User: The target is an anti-sigma factor antagonist from Rubrobacter xylanophilus. Its largely helical site mixes greasy side chains with hydroxyls and charges. How does a minibinder cover the grease without stranding polar groups?

Target: MEPERREAAGGPEEKNVSGYRELGRLDGLAAVELLPEGELDIESAEDFRRTFERLLGSGAAHFFVNLGGVVYMDSTGLGSLMQLYRRAREAGGSARFYDLRPEVREIFRLTHLDRIIEVDQTREAVLSAAGKRGLKKG

Starting binder: GRMTLREIIEALKEINPAKDPEVFQELKEALEELAEDDGDELAGALAANAKLFAKSIHKMSDEQVKADWDDFVAFFEDFLKEREAAEQ

Backbone model:
């Protein structure tokens, strides 16, 4: 006999699976926080893509991308962030990037992406603004 | 005259930077001219990111290069579409 049980240790509202966390709903669409760590290069960018594609397929559309754990990024890593930005908007949602470390922030500055998308934010500011836009748990 | 950003993006869609390095270089230079001469921030961002993309090509198969390149160009085209829509 195999008992059915929930795998989330902290409860159903907070699922802290490797690399992401559920935040609730925004504009009726599911919202998640992505927490990549370490290097975002050719191999780890592929894993990152698989993660957000699975979440999109499950109905997530608002992606809160916490870059505070990312210490290095090459063009494949940057490309995966651009792809997520596009995919989220195609789903009717959004992607937000925040808590950039200095090394990663410099990549955005050198590529001028900081001039066309907002990246100079803290997690607190991003979540506060989303709350004002209606981000709600459940 | 000089290529518009729309014309450059359409040309970028038609190349593989691993297979068409001379055309790629010409299009990057055209973007840099738009950024410098016209202050076009989107062209500047596209040029800078294309340079970074080029540094990684040797680590990728031609198929990987083209797929990632298409996503990369599409990202910038989406911003151009928004700009074009706002101009109407």
């Amino acid at each position: 006999m195999e008992p059915e049980r929930r795998e989330a240790a902290g409860g159903p509202e907070e699922k802290n699976v490797s690399g992401y966390r559920e935040l609730g709903r925004l504009d009726g669409l599911a919202a998640v926080e992505l927490l990549p760590e370490g290097e975002l290069d050719i191999e780890s960018a592929e894993d990152f893509r698989r993660t957000f594609e699975r979440l999109l397929g499950s109905g997530a559309a608002h992606f809160f991308v916490n870059l505070g754990g990312v210490v290095y990024m090459d063009s494949t890593g940057l490309g995966s962030l651009m792809q997520l930005y596009r995919r989220a908007r195609e789903a009717g949602g959004s992607a937000r990037f925040y808590d950039l470390r200095p090394e990663v922030r410099e990549i955005f500055r050198l590529t001028h992406l900081d001039r066309i998308i907002e990246v100079d934010q803290t997690r607190e500011a991003v979540l506060s603004a989303a709350g004002k836009r209606g981000l709600k748990k459940g | 005259g000089r290529m518009t950003l729309r014309e450059i993006i359409e040309a970028l869609k038609e190349i593989n930077p691993a297979k068409d390095p001379e055309v790629f270089q010409e299009l990057k230079e055209a973007l840099e001219e738009l950024a410098e001469d016209d202050g076009d921030e989107l062209a500047g961002a596209l040029a800078a990111n294309a340079k970074l993309f080029a540094k990684s090509i040797h680590k990728m198969s031609d198929e990987q290069v083209k797929a990632d390149w298409d996503d990369f160009v599409a990202f910038f085209e989406d911003f151009l579409k928004e700009r074009e829509a706002a101009e109407q």

Reply: The binder meets it with helices 3 and 4. All structures and effects on binding here are computational predictions, not measurements. Each design adds mutations to the working design, the best binder so far.

User: Do L52I, F53Y and S56G impair binding?

Reply: Yes, predicted binding is impaired. In helix 3, Ile52 keeps target Thr111 but loses Ser75, and Tyr53 finds no lasting partner. Gly56 lacks the hydroxyl that hydrogen-bonded to Ser75, so releasing that serine may be the cost.

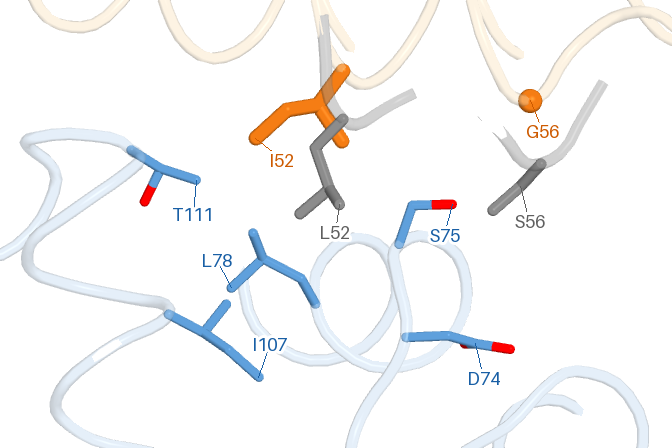
L52I and S56G near target Ser75 and Thr111, with old side chains gray, new ones orange and target residues blue. Throughout, dashed lines are the polar contacts of just the one model drawn; only those that persist from model to model count as bonds in the text.

User: Does the E41W, A48F variant show enhanced affinity?

Reply: No, predicted affinity is diminished. Trp41 reaches target Arg115 and Ile116, and Phe48 adds Leu110. However, binder Asn49, Leu52 and Phe76 lose packing, suggesting that the bulk shifts the fit.

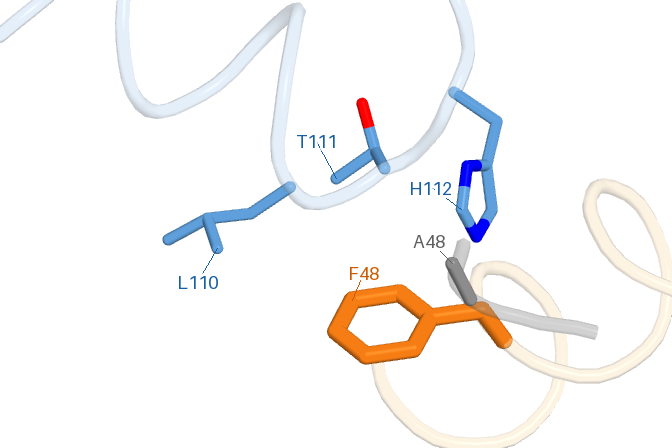
A48F beside target Leu110, Thr111 and His112.

User: Is L52I with K59I a gain-of-affinity combination?

Reply: No, it reduces computed affinity. Ile52 still meets target Ser75 and Thr111, and position 59 still only grazes target Ile42. The contacts don't explain the decline.

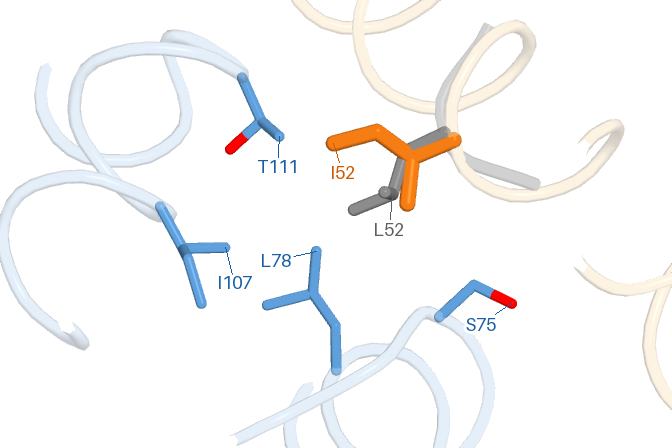
L52I among target Ser75, Leu78, Ile107 and Thr111.

User: Do F75M and F76Q impair binding?

Reply: Yes, severely in the prediction, which finds no reliable bound arrangement. Both helix 4 rings lay against target Met82, Leu113 and Ile116. A flexible methionine and a polar glutamine probably cover that greasy patch poorly.

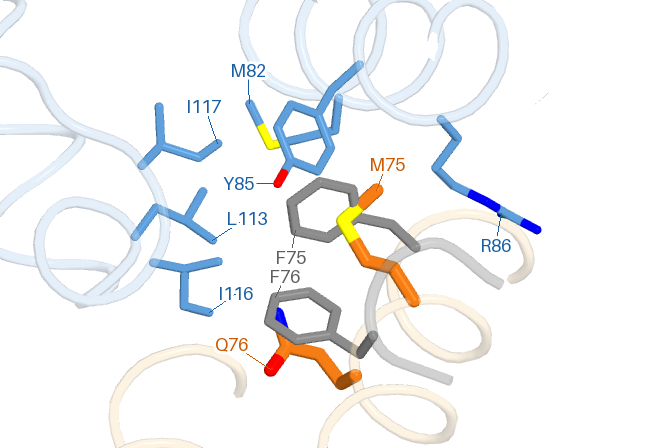
F75M and F76Q by target Met82, Leu113 and Ile116.

User: Does the E41I, F79L variant bind more tightly?

Reply: No, predicted affinity is comparable. Position 41 still only brushes target Arg115. Leu79 keeps target Ile116 while giving up Tyr85 and Ile117, so a smaller hydrophobe seems tolerable. The starting binder remains the working design.

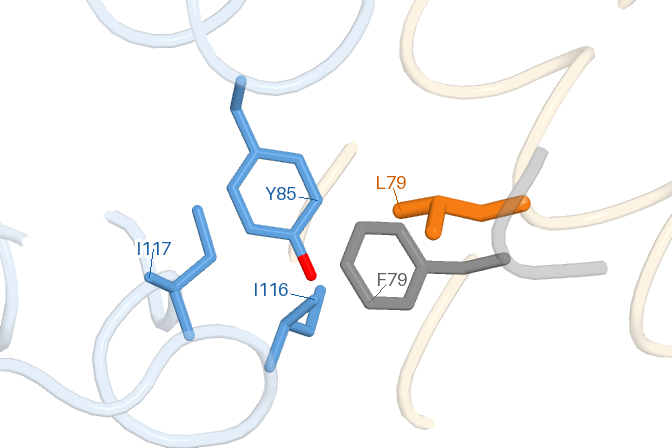
F79L near target Tyr85, Ile116 and Ile117.

User: Do N49Y, D71R and F75N bring a gain in affinity?

Reply: No, predicted affinity falls steeply. Tyr49 trades a backbone hydrogen bond at target Thr111 for one at Ser75. Arg71 puts positive charge near target Arg49, and Asn75 loses target Tyr85, Leu113 and Ile116. Repulsion and lost nonpolar cover could both contribute.

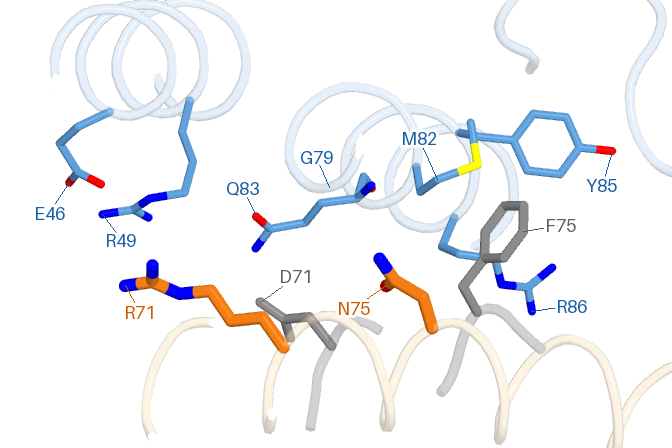
F75N and D71R with target Arg49, Met82, Tyr85 and Arg86.

User: Do A48Y, F76W and D78E impair binding?

Reply: Yes, predicted binding suffers greatly, and the binder's placement becomes uncertain. Ala48 sat against target Thr111, Phe76 covered the greasy patch, and Asp78 paired with target Arg86. Every replacement is larger, so crowding is plausible.

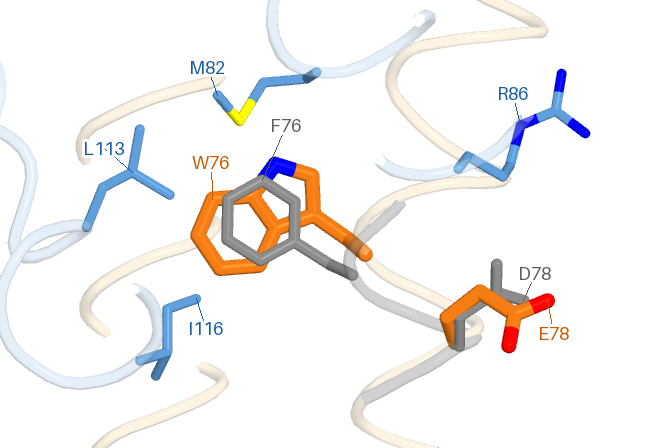
F76W and D78E by target Met82, Arg86, Leu113 and Ile116.

User: Does the L42D, A48D, F53L variant show enhanced affinity?

Reply: No, computed affinity is greatly diminished, with no dependable docking. Leu42 touched target Ile116 and Ala48 touched Thr111, while Phe53 only skimmed Ser75. Carboxylates are costly to strip of water, which may disfavor them against these uncharged partners.

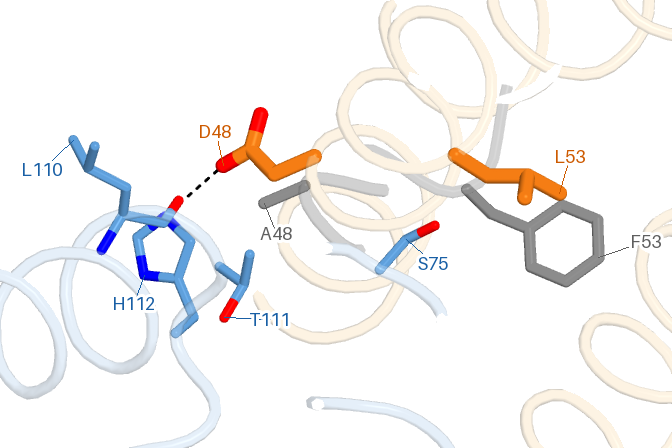
A48D and F53L near target Ser75 and Thr111.

User: Is L42E, A74Q and F79N a gain-of-affinity set?

Reply: No, it sharply reduces predicted affinity. Gln74 still rests on target Arg86, though binder Asp78 loses its salt bridge there. Glu42 leaves target Ile116 and Asn79 hardly reaches it, probably exposing a surface that wants hydrophobic neighbors.

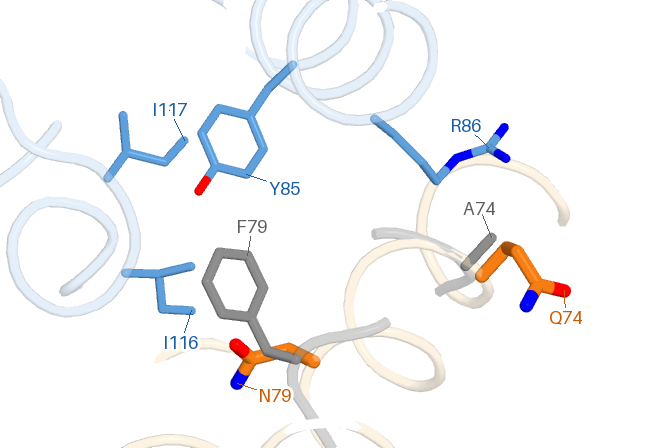
F79N and A74Q by target Tyr85, Arg86 and Ile116.

User: Do F75Y and E82D impair binding?

Reply: Yes, modelled binding is badly impaired. Asp82 preserves the salt bridge to target Arg89 and adds a hydrogen bond to Tyr85. Tyr75 loses target Arg86, Leu113 and Ile116, so its hydroxyl may not fit where phenylalanine nestled.

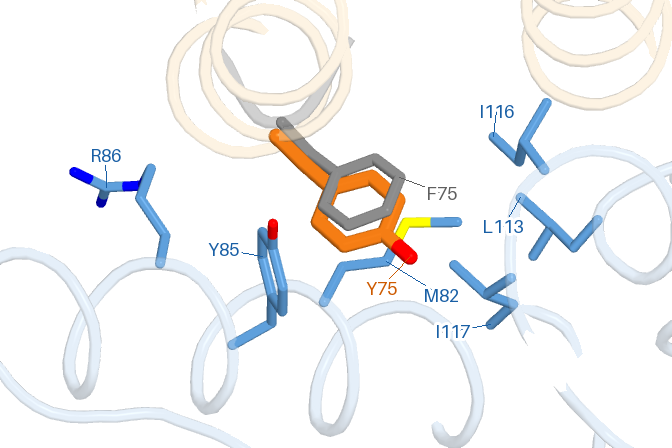
F75Y among target Met82, Tyr85, Arg86, Leu113 and Ile116.

User: Does the E41I, L52H variant show enhanced affinity?

Reply: Yes, predicted affinity is enhanced. Ile41 now rests against target Arg115, and His52 adds target Asp74 to Ser75 and Thr111. A flat ring may suit this partly polar surface, although neither mutation is tested alone. This becomes the working design.

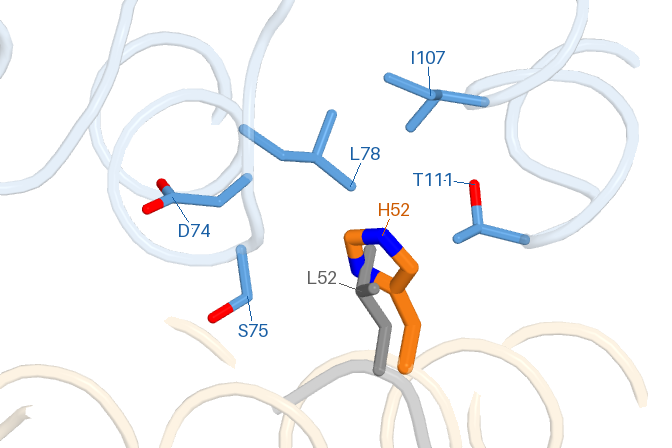
L52H beside target Asp74, Ser75 and Thr111.

User: Are A45S and F72Y gain-of-affinity substitutions?

Reply: Yes, together they greatly improve predicted affinity. Each adds a hydroxyl that hydrogen-bonds to the target backbone, Ser45 at Thr111 and Tyr72 at Ser75. Tyr72 also extends its packing from target Met82 to Ser75, Leu78 and Gly79. These bonds plausibly anchor both helices, and both mutations join the working design.

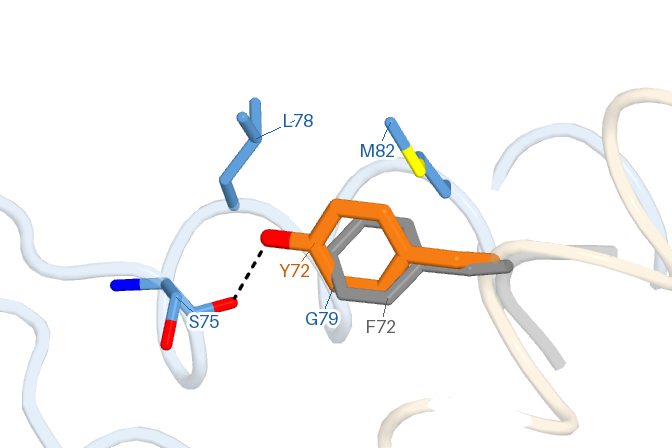
F72Y with target Ser75, Leu78, Gly79 and Met82.

User: Do S56Q and D71Y impair binding?

Reply: No, predicted binding is left intact, at about the same level. Gln56 maintains hydrogen bonding to target Ser75 and reaches Asp74. Tyr71 exchanges a salt bridge with target Arg49 for packing on Arg49, Gly79 and Gln83, perhaps an even trade. Neither is kept.

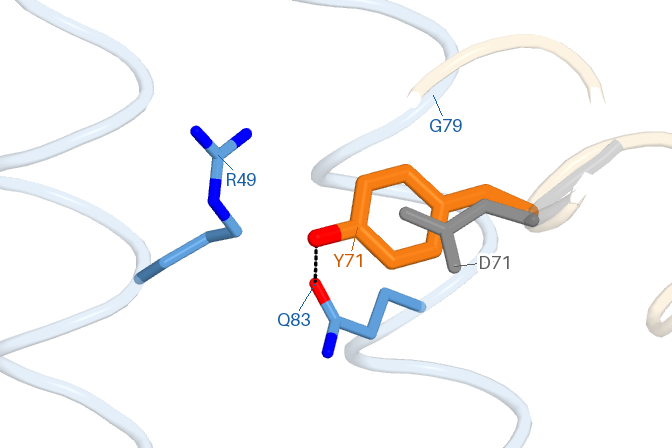
D71Y near target Arg49, Gly79 and Gln83.

User: Does the N49S, H52F, D71L variant bind more tightly than the working design?

Reply: Yes, computed affinity is enhanced. Phe52 adds target Asp74, Leu78 and Ile107 to its contacts. Ser49 touches target Thr111 without the former hydrogen bond, and Leu71 swaps the Arg49 salt bridge for packing on target Gln83. Better nonpolar cover may outweigh the lost polar bonds. All three enter the working design.

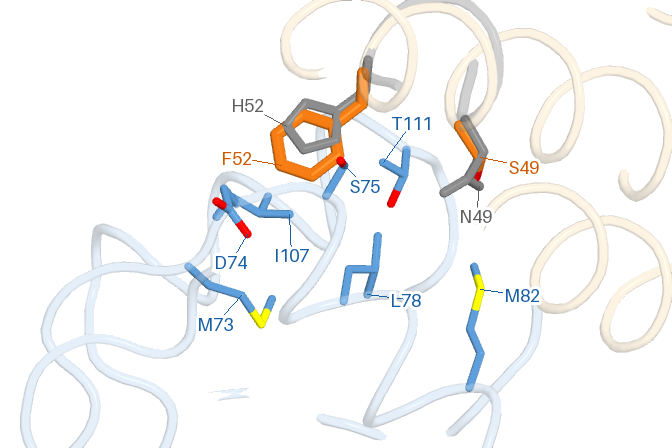
H52F and N49S by target Leu78, Ile107 and Thr111.

User: Are A48L and F52L a gain-of-affinity pair?

Reply: No, predicted affinity is essentially unchanged. Leu48 picks up target Leu110, while Leu52 keeps target Ile107 but drops Asp74 and Leu78. The shifts may cancel, and the working design stands.

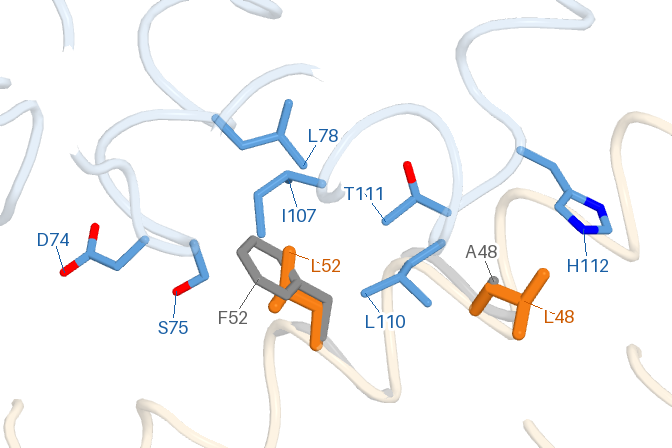
F52L and A48L near target Leu78, Ile107, Leu110 and Thr111.

User: Do L42E, S49K and F79G impair binding?

Reply: Yes, predicted binding is much weaker. Lys49 reaches target Met82 and hydrogen-bonds to the Thr111 backbone, but binder Ser45 loses its own bond there. Binder Glu42 and Gly79 both let go of target Ile116, again suggesting that it needs covering.

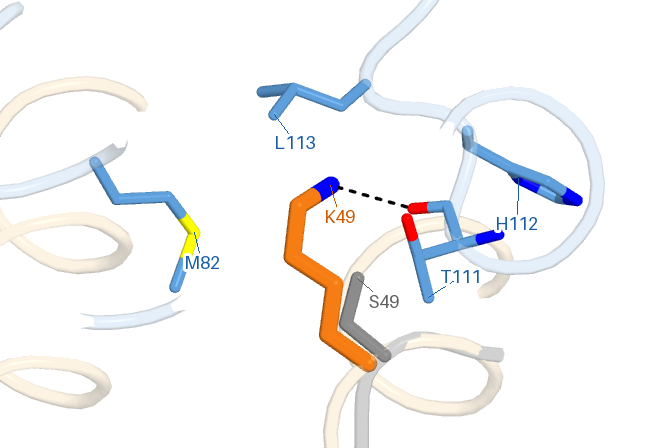
S49K beside target Met82, Thr111, His112 and Leu113.

User: Does the L71I, F79M, E82D variant show enhanced affinity?

Reply: No, modelled affinity is comparable. Ile71 adds target Gly79, Met79 retains target Tyr85 and Ile116 but loses Ile117, and Asp82 still pairs with target Arg89. Since E82D is tolerated here, F75Y is the likelier cause of their earlier joint decline. The working design stays.

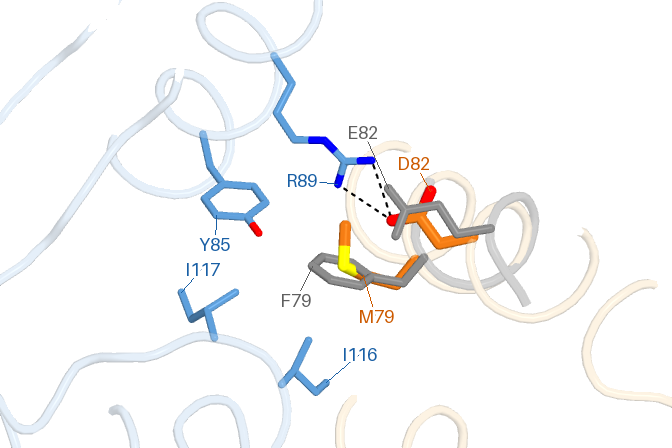
F79M and E82D by target Tyr85, Arg89 and Ile116.

User: Which design is best overall, and what does this target want?

Reply: The best carries E41I, A45S, N49S, L52F, D71L and F72Y. It has a confidently modelled interface and is predicted to bind far better than the start.

Final binder: GRMTLREIIEALKEINPAKDPEVFQELKEALEELAEDDGDILAGSLAASAKFFAKSIHKMSDEQVKADWDLYVAFFEDFLKEREAAEQ

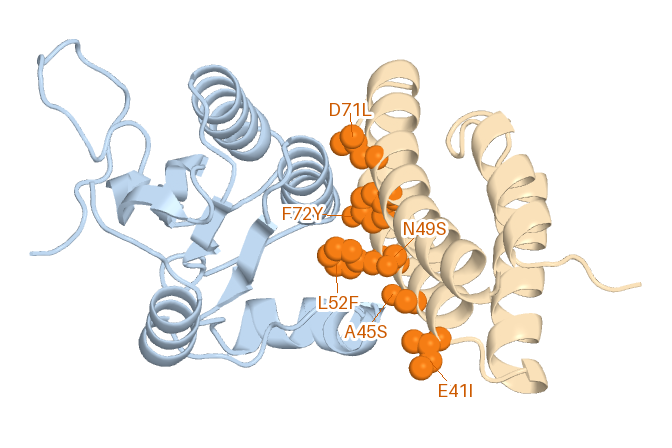
The final complex, with the target pale blue, the binder pale orange and side chains that differ from the start as orange spheres.

The predictions favor a hydrophobic center: binder Phe75 and Phe76 over target Met82 and Leu113, with Leu42 and a sizeable nonpolar residue at 79 covering target Ile116. Binder Phe52 spans target Leu78 and Ile107, though leucine serves when paired with Leu48.

Around that center, they favor hydroxyls at binder positions 45 and 72 that reach the target backbone, a hydrogen-bonding side chain at 56 for target Ser75, and acids at 78 and 82 facing target Arg86 and Arg89. Position 71 accepts several uncharged side chains.

They disfavor designs with acids at binder 42 or 48, aromatic bulk at 48, arginine at 71, replacements for Phe75 or Phe76, or asparagine or glycine at 79. Because the mutations come in groups, each of these individual preferences remains an inference.